# Mutating a minibinder against the bacterial protein rlx

Target, protein rlx: MIATTKLSATKSTSRAINYAEKRAIEKSGLNCDVDYAKSSFKPTLELYSKTDGNQGHVIIQSFKPDEVTPEQCNQLGLELAEKMAPNHQVTVYTHNDTDHVHNHIVINAIDLETGKKFNNNKQTLRDLRDFNDEVCQEHGLNVPKKDTARLRYTQTEKAIAHPNTKSTVQYSWKDEIREAIDQSQATNMDEFKDHLNQHDIEIERVTLKSITYRHLAENKKVRGRKLDEDYNKGGIEGGFERQIQRRRQQERDSDTDFQPKRPTSNHDESTERDTSITNNY

Starting minibinder: DEEFRRKHREYLEKFEKDPEDLKVIDEFIALLKDFLKDNPKDKNMNVYYAWMFLQRKKAEEAQQ

Computed backbone of the complex, before any changes:
């Protein structure tokens, strides 16, 4: 059995929470009251002056049928969240509406101790996989072998040089391409190719107007236009420009290293707040 | 209002003296929850609320 994870960013934690909560049969919170998560995530970003750019992140953690109960699944999601983001507000929503029981883990972007945003980079993706394997092992679950999951560049080389029979998962190969593209934070074609290669997807061809994607495990290809116009060359390049603008905004925001200290209830004589809760006199 | 500010200060002072006292933490969380029912967008108290959950986790870990 393979317990899998995916990580993405969101510009609206309220939208992510609404989406995840709708079908949840179990829910819990880390460093927050899960019933008030929507009303507390954004004010926290506002207090730290970090409302621009990504406001949060979503981890999808999936288990095989019959391996865990929804209650166990939710607890595993909390443990993964503790390892990934111990000082962030997090909500965990467990879905059991498919054959695979899975969690939607919504992480508010701000570390309550440091005031810094959650870092979503290559090391974070490796940590996510390693922490998920660790949590699963601690509960006696099977984990993927590192060969099958960690060296996508090596798997790509092996598949090209020594083609062998691959996984029988068929119905979702186009959806895997769509999801991989949607998770991309690339700002240029080279970064985009590297990102896709980590997901066992190769860009086979780029022309003046089109991109052709190859799903390496299934050895199938599709033009981006056939997936949706947003996955064609124009859409992808537009995504690069939007991501460049996000990084420039985040660079300005990251220079404001808010000192992590307890929130105060001091009177605020500014016109910003009419009902202030202060820890002063 | 003044009553909430007084209780908030009292609980914060109690917490500062013993950050591992789960009873104080839970009572402070309850006070903040009641306040936020009527003031759901108050920035400072929403962050205090989240921060107290983090402190509760730390206090539980310290007692294990």
């Amino acid at each position: 059995m393979i317990a899998t994870t995916k990580l993405s960013a969101t510009k609206s934690t309220s939208r992510a929470i609404n989406y995840a909560e709708k079908r949840a049969i179990e829910k819990s919170g880390l460093n927050c009251d899960v019933d008030y998560a929507k009303s507390s995530f954004k004010p926290t970003l506002e207090l730290y002056s970090k409302t621009d750019g990504n406001q949060g992140h979503v981890i999808i953690q999936s288990f095989k049928p019959d391996e865990v109960t929804p209650e166990q699944c939710n607890q595993l999601g909390l443990e993964l969240a503790e390892k990934m983001a111990p000082n962030h507000q997090v909500t965990v929503y467990t879905h059991n509406d498919t054959d695979h029981v899975h969690n939607h883990i919504v992480i508010n972007a701000i570390d309550l101790e440091t005031g810094k945003k959650f870092n979503n980079n290559k090391q974070t993706l490796r940590d996510l996989r390693d922490f998920n394997d660790e949590v699963c092992q601690e509960h006696g679950l099977n984990v993927p072998k590192k060969d099958t999951a960690r060296l996508r560049y090596t798997q790509t080389e092996k598949a090209i040089a020594h083609p062998n029979t691959k996984s029988t998962v068929q119905y979702s190969w186009k959806d895997e391409i769509r999801e991989a593209i949607d998770q991309s934070q690339a700002t240029n074609m080279d970064e985009f190719k590297d990102h896709l290669n980590q997901h066992d997807i190769e860009i086979e061809r780029v022309t003046l107007k089109s991109i052709t994607y190859r799903h390496l495990a299934e050895n199938k290809k599709v033009r981006g236009r056939k997936l949706d116009e947003d996955y064609n060359k124009g859409g992808i390049e537009g995504g690069f420009e939007r991501q460049i603008q996000r990084r420039r905004q985040q660079e300005r925001d990251s220079d404001t290293d808010f000192q992590p200290k307890r929130p105060t209830s001091n009177h605020d004589e500014s016109t910003e707040r009419d009902t202030s809760i202060t820890n002063n006199y | 209002d003044e009553e909430f500010r007084r209780k908030h200060r009292e609980y914060l002072e109690k917490f500062e003296k013993d950050p591992e006292d789960l009873k104080v933490i839970d009572e402070f969380i309850a006070l903040l929850k009641d306040f936020l029912k009527d003031n759901p967008k108050d920035k400072n108290m929403n962050v205090y609320y989240a921060w107290m959950f983090l402190q509760r986790k730390k206090a539980e870990e310290a007692q294990q």

All structures here are computer models, and the changes in binding estimated from them have not been tested by experiment.

## Trial 1: K57R

Lys57, in the binder's third helix, becomes arginine. In the starting design, the initial reference, the lysine forms a salt bridge with target Glu82 and a hydrogen bond to the backbone of target Pro86.

Predicted affinity increases, and the mutant becomes the reference. In a shifted pose, Arg57 keeps both interactions, adds a hydrogen bond to target Asn31 and rests against target Leu30 and Glu82. Its broad guanidinium group probably reaches more partners at once than lysine's single amino group can.

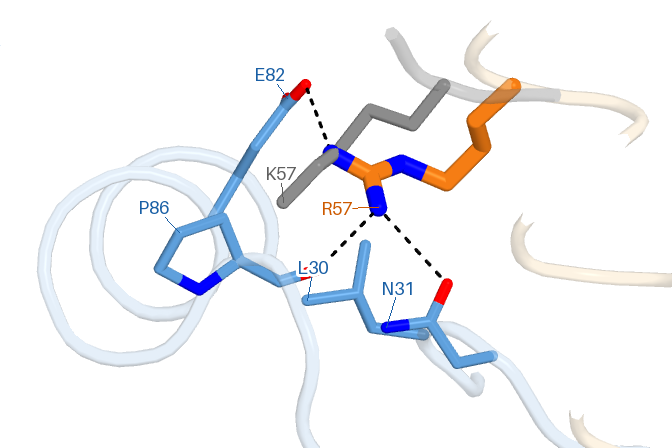
K57R, with the old side chain in gray, the new one in orange, and target Leu30, Asn31, Glu82 and Pro86 in blue. Throughout, dashed lines are the polar contacts of just the one model drawn; only those that persist from model to model count as bonds in the text.

## Trial 2: K41N and F53L

Binder Lys41, a loop residue without lasting target contacts, becomes asparagine. Phe53 in helix 3, which lies against target Asn31, Cys32 and Asp33, becomes leucine.

The pair is predicted to strengthen binding, and both mutations join the reference. Asn41 stays free, while Leu53 touches only target Asn31 and Cys32. Binder Tyr49 also loses its packing against target Asp33. The smaller hydrophobic side chain may let the helix settle better, but the contacts do not explain the gain, and neither mutation is tested alone.

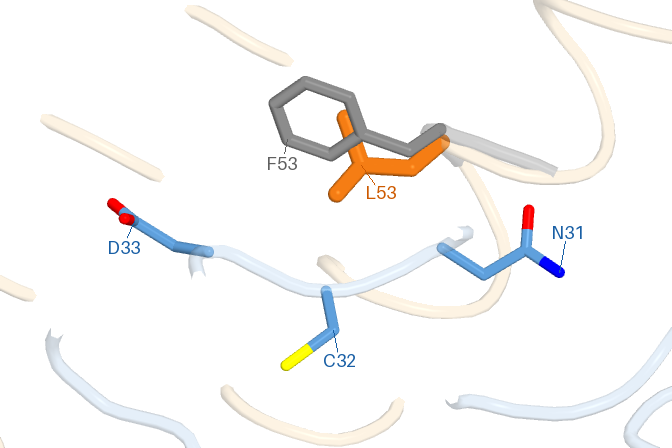
F53L beside target Asn31, Cys32 and Asp33, with the old binder laid onto the new pose.

## Trial 3: A50Y and L54T

Two helix 3 residues change. Ala50, which touches target Gln89 and Leu112, becomes tyrosine. Leu54, seated against target Asn31, Asn87, Leu112 and Glu113, becomes threonine.

Predicted affinity decreases, so the reference stands. The binder adopts a different pose, in which Tyr50 meets target Leu47 and Thr54 only grazes it. The ring may be too large for alanine's space, and threonine too short to replace leucine; either could contribute.

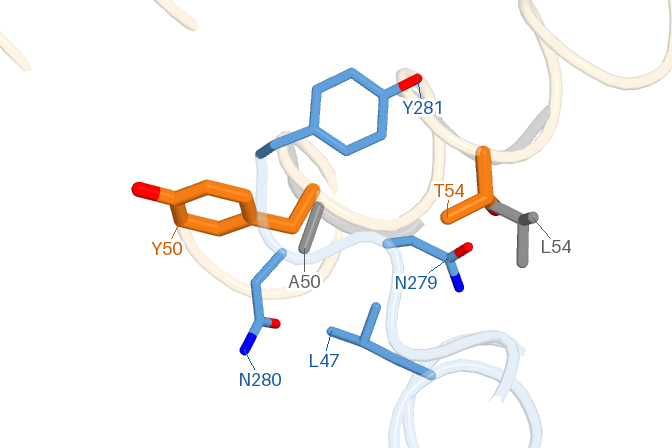
A50Y and L54T with target Leu47, Asn279, Asn280 and Tyr281, the old binder overlaid on the new pose.

## Trial 4: L53R

Arginine replaces binder Leu53, which rests on target Asn31 and Cys32.

This mutation is predicted to weaken binding greatly and is discarded. The binder sits differently, and Arg53 finds no stable partner. A site that accommodates phenylalanine or leucine seems poorly suited to a long, charged side chain, which is costly to withdraw from water.

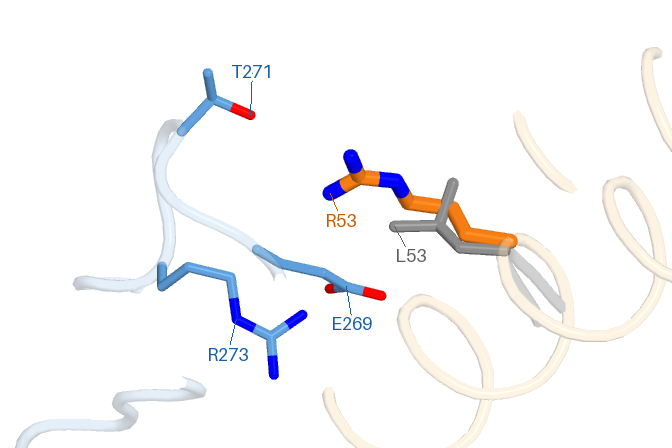
L53R with target Glu269, Thr271 and Arg273, the old binder overlaid on the new pose.

## Trial 5: N41D

Asn41, in the binder's loop and without a regular target partner, becomes aspartate.

Predicted affinity is essentially unchanged, and the reference keeps asparagine. Asp41 is equally unengaged, although the pose shifts and binder Tyr49 regains contact with target Asp33. The added charge probably matters little because it lies outside the interface.

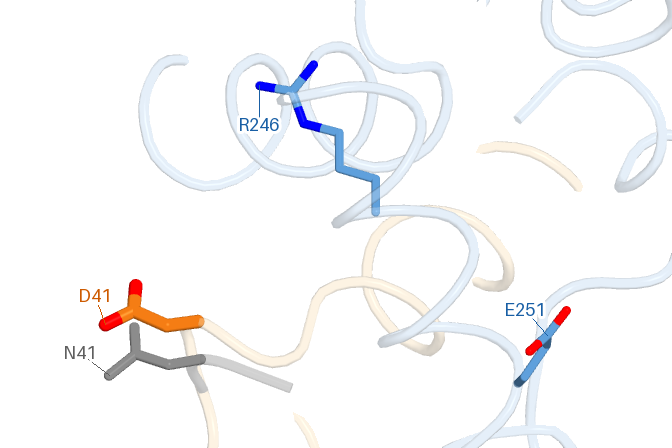
N41D with target Arg246 and Glu251.

## Trial 6: F35E and L54T

Phe35, in binder helix 2 with no persistent target contact, becomes glutamate. Binder Leu54, which touches target Asn31, Asn87, Leu112 and Glu113, again becomes threonine.

Binding is predicted to weaken, and neither mutation is kept. Thr54 contacts target Asn31 and Asn87, with a backbone hydrogen bond to the former, but no longer reaches Leu112 or Glu113. Both trials containing L54T lose ground, suggesting that leucine's larger nonpolar surface matters. However, F35E could also disturb the binder's own fold.

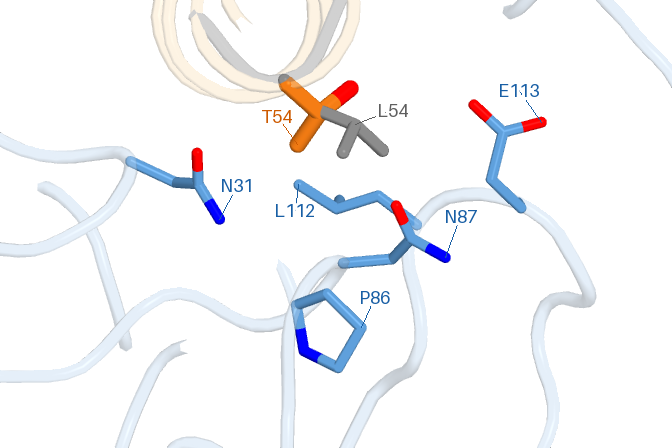
L54T among target Asn31, Pro86, Asn87, Leu112 and Glu113, with the old binder laid onto the new pose.

## Trial 7: D38S and N46F

Asp38 in binder helix 2, which has no regular target partner, becomes serine. Asn46 in helix 3, which leans on target Pro43, becomes phenylalanine.

Predicted affinity stays about level, so the reference is retained. Phe46 reaches target Tyr36 and Ser39 instead of Pro43. Binder Tyr49 regains target Asp33, while binder Val47 loses target Leu47. These gains and losses may simply cancel.

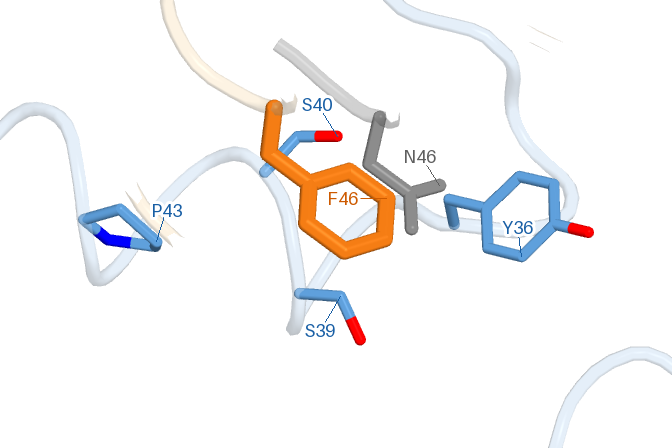
N46F with target Tyr36, Ser39, Ser40 and Pro43.

## Trial 8: Y48E and A50G

In binder helix 3, Tyr48 becomes glutamate and Ala50 becomes glycine. The tyrosine has no lasting target contact, whereas the alanine sits against target Gln89 and Leu112.

The mutations decrease predicted affinity and are dropped. Glu48 finds no partner, and Gly50 only brushes target Asn31, Gln89 and Leu112. Glycine removes a packing methyl group and tends to destabilize helices, making it a plausible cause, though the new charge may contribute.

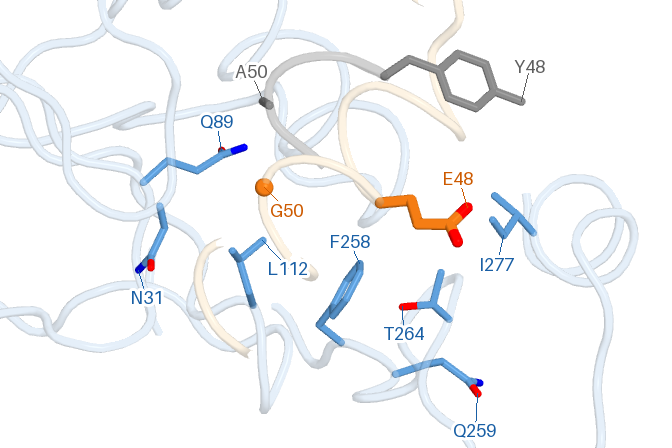
A50G and Y48E with target residues including Asn31, Gln89, Leu112 and Phe258.

## Trial 9: D42H and K43P

Histidine replaces Asp42, a binder loop residue that does not engage the target. Proline replaces binder Lys43, which touches target Pro43 from the start of helix 3.

Predicted affinity decreases, leaving the reference in place. His42 remains unengaged, and the new proline scarcely reaches target Pro43. Losing lysine's long side chain may be responsible, or either mutation may alter how the loop enters the helix.

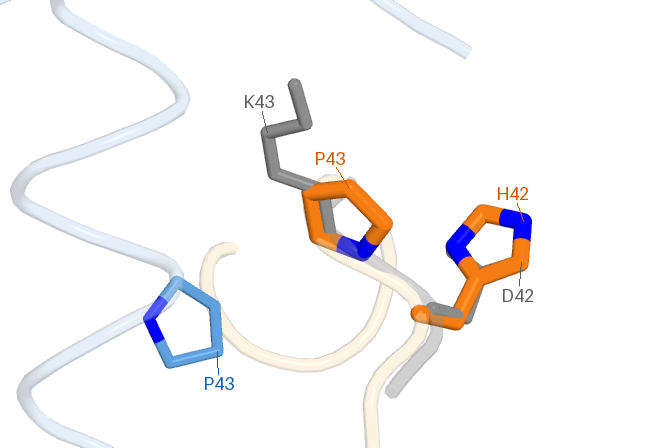
K43P and D42H with target Pro43, the old binder overlaid on the new pose.

## Trial 10: Y48N

Binder Tyr48, which lacks a consistent target contact, now changes alone, to asparagine.

Little changes in predicted affinity, and tyrosine stays. Asn48 makes only glancing contact with target Tyr281. The ring thus appears dispensable, which points toward glycine as the problem in trial 8 without ruling out glutamate's charge.

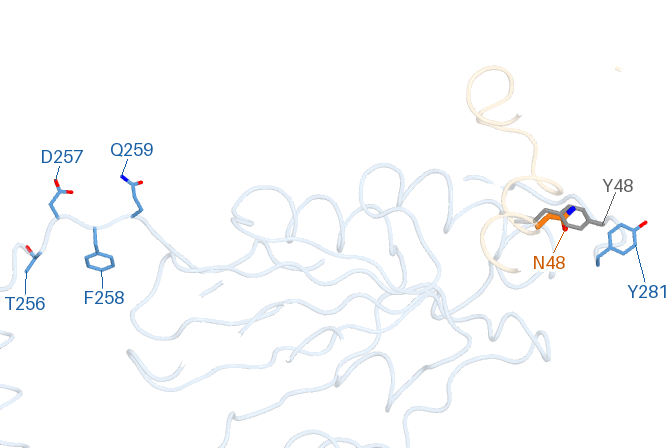
Y48N with target Thr256, Asp257, Phe258, Gln259 and Tyr281.

## Trial 11: N44Q

Asn44, early in binder helix 3, just grazes target Leu47. It becomes glutamine, one methylene group longer.

Binding is predicted to remain about the same, and the mutation is not adopted. Gln44 makes no lasting contact. Neither polar amide seems to offer much to the target's nonpolar leucine.

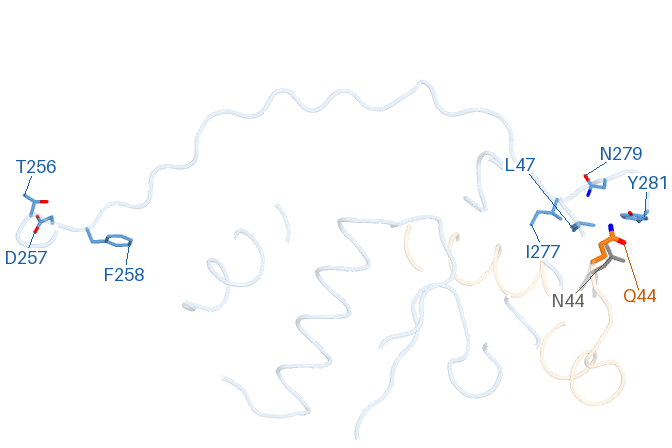
N44Q with target residues including Leu47, Phe258 and Tyr281.

## Trial 12: N44L and A50S

Binder Asn44, at the edge of target Leu47, becomes leucine. Binder Ala50, against target Gln89 and Leu112, becomes serine.

Together they increase predicted affinity, and this design becomes the reference. Leu44 packs against target Leu47. Ser50 gives up target Leu112 but stays against Gln89, hydrogen bonding to it and to the backbone of target Asn31. Leucine plausibly supplies the hydrophobic match that the amides lack, while serine adds a hydroxyl without tyrosine's bulk. Their separate contributions are unknown.

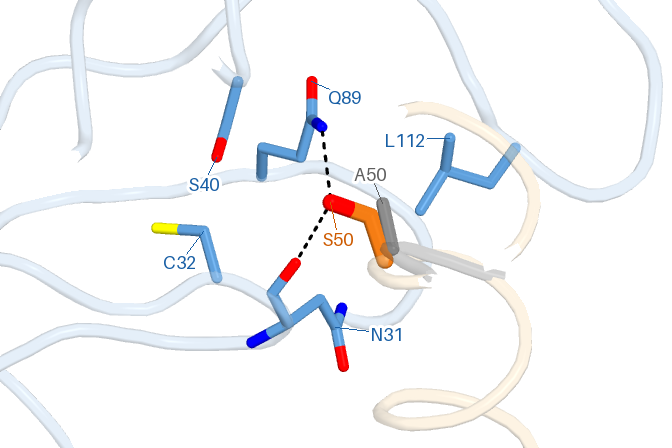
A50S among target Asn31, Cys32, Ser40, Gln89 and Leu112, with the old binder laid onto the new pose.

## Trial 13: W51Y and E60K

In binder helix 3, Trp51 becomes tyrosine and Glu60 becomes lysine. The tryptophan lightly touches target Leu112 and Glu113; the glutamate has no stable target partner.

The pair is predicted to weaken binding and is set aside. Tyr51 makes the same faint contacts and Lys60 gains none, so the contacts leave the loss unexplained.

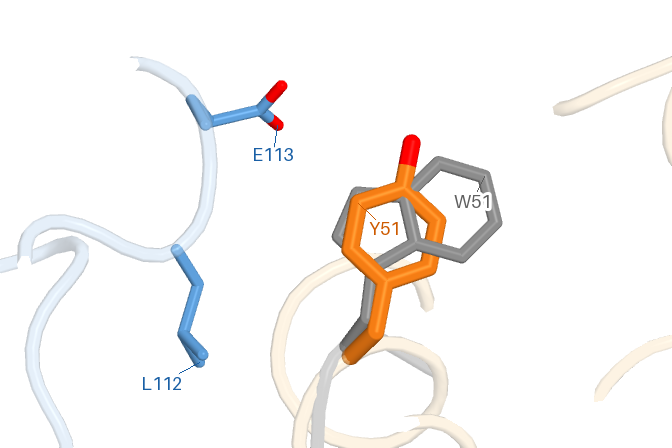
W51Y with target Leu112 and Glu113.

## Trial 14: K43M and R57K

Binder Lys43, which in this reference touches target Pro43 and forms a salt bridge with target Glu46, becomes methionine. Binder Arg57, engaged with target Leu30, Asn31, Glu82 and Pro86, reverts to lysine.

Predicted affinity decreases, and the reference holds. Met43 lies along target Pro43, Glu46 and Leu47 but cannot form a salt bridge. Lys57 keeps target Leu30 and the bridge to Glu82, yet loses the hydrogen bonds to Asn31 and Pro86. Trial 1 suggests that the reversion is costly, and removing the charge at binder position 43 may add to the loss.

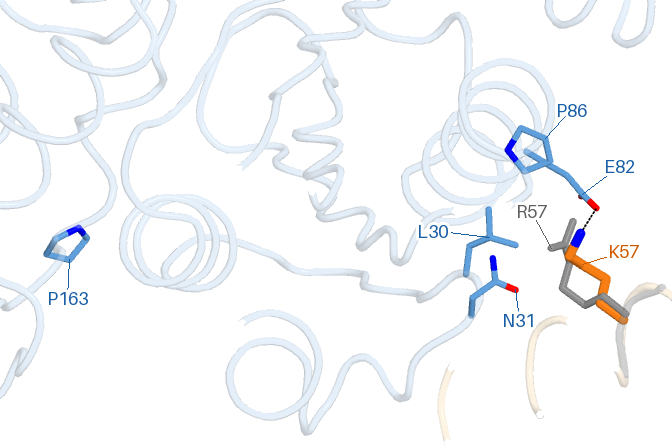
R57K with target Leu30, Asn31, Glu82, Pro86 and Pro163.

## Trial 15: E60D

Glu60, late in binder helix 3 and without sustained target contact, is shortened to aspartate.

Predicted affinity decreases sharply, so glutamate stays. The pose shifts, but Asp60 also lacks a partner, and the contacts offer no explanation. Aspartate's lower helix propensity might play a part, although that would not account for trial 13, where helix-compatible lysine occupies this position.

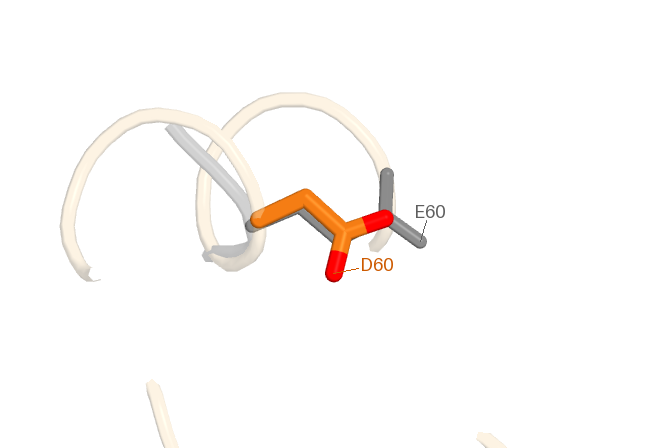
E60D, with the old binder laid onto the new pose and no target residue close enough to draw.

## Trial 16: L53N and R57N

Asparagine replaces both binder Leu53, which rests on target Asn31 and Cys32, and binder Arg57, which contacts target Leu30, Asn31, Glu82 and Pro86.

Binding is predicted to weaken greatly, and both mutations are rejected. The binder takes a different pose in which neither asparagine holds the target. Removing a hydrophobic contact and a charged network on successive helical turns probably leaves this segment poorly anchored.

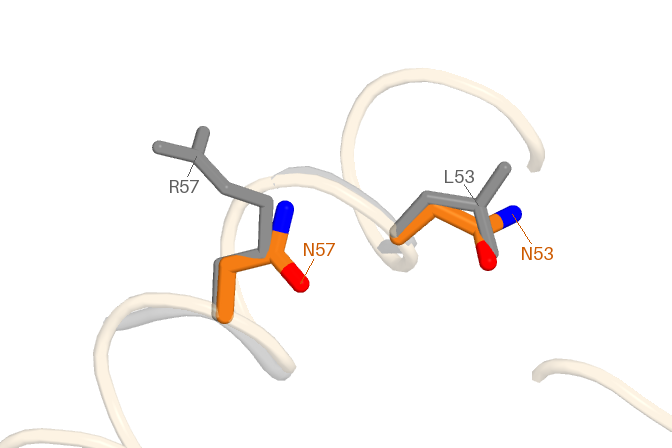
R57N and L53N, with the old binder laid onto the new pose and no target residue near enough to show.

## The resulting design: K41N, N44L, A50S, F53L and K57R

The best design is the reference established in trial 12. Its predicted affinity is far higher than that of the starting binder, and its interface is modeled with confidence.

Final sequence: DEEFRRKHREYLEKFEKDPEDLKVIDEFIALLKDFLKDNPNDKLMNVYYSWMLLQRRKAEEAQQ

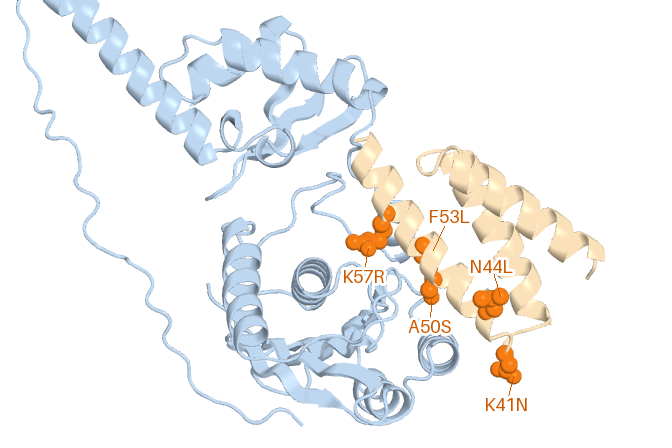
The final complex, with the target in pale blue, the binder in pale orange and side chains that differ from the start as orange spheres.

## What the target wants from a binder

The predictions favor an interface carried by binder helix 3. Near its start, nonpolar Leu44 and Val47 cover target Leu47, binder Asn46 touches target Pro43, and binder Lys43 pairs with target Glu46. In the middle, position 50 suits a small side chain, with serine able to hydrogen bond to target Asn31 and Gln89. Leucines at 53 and 54 fit against the target loops bearing Asn31, Cys32, Asn87 and Leu112.

Farther along, arginine at binder position 57 is the best-supported single choice, linking target Glu82, Asn31 and Pro86. Binder Gln55 and Lys58 offer a hydrogen bond and a salt bridge to target Glu113, though neither is varied.

The predictions argue most clearly against arginine at binder position 53 and aspartate at 60, even though the latter lies outside the interface. Paired mutations also caution against proline or methionine at 43, glycine or tyrosine at 50, threonine at 54, and asparagine at 53 and 57.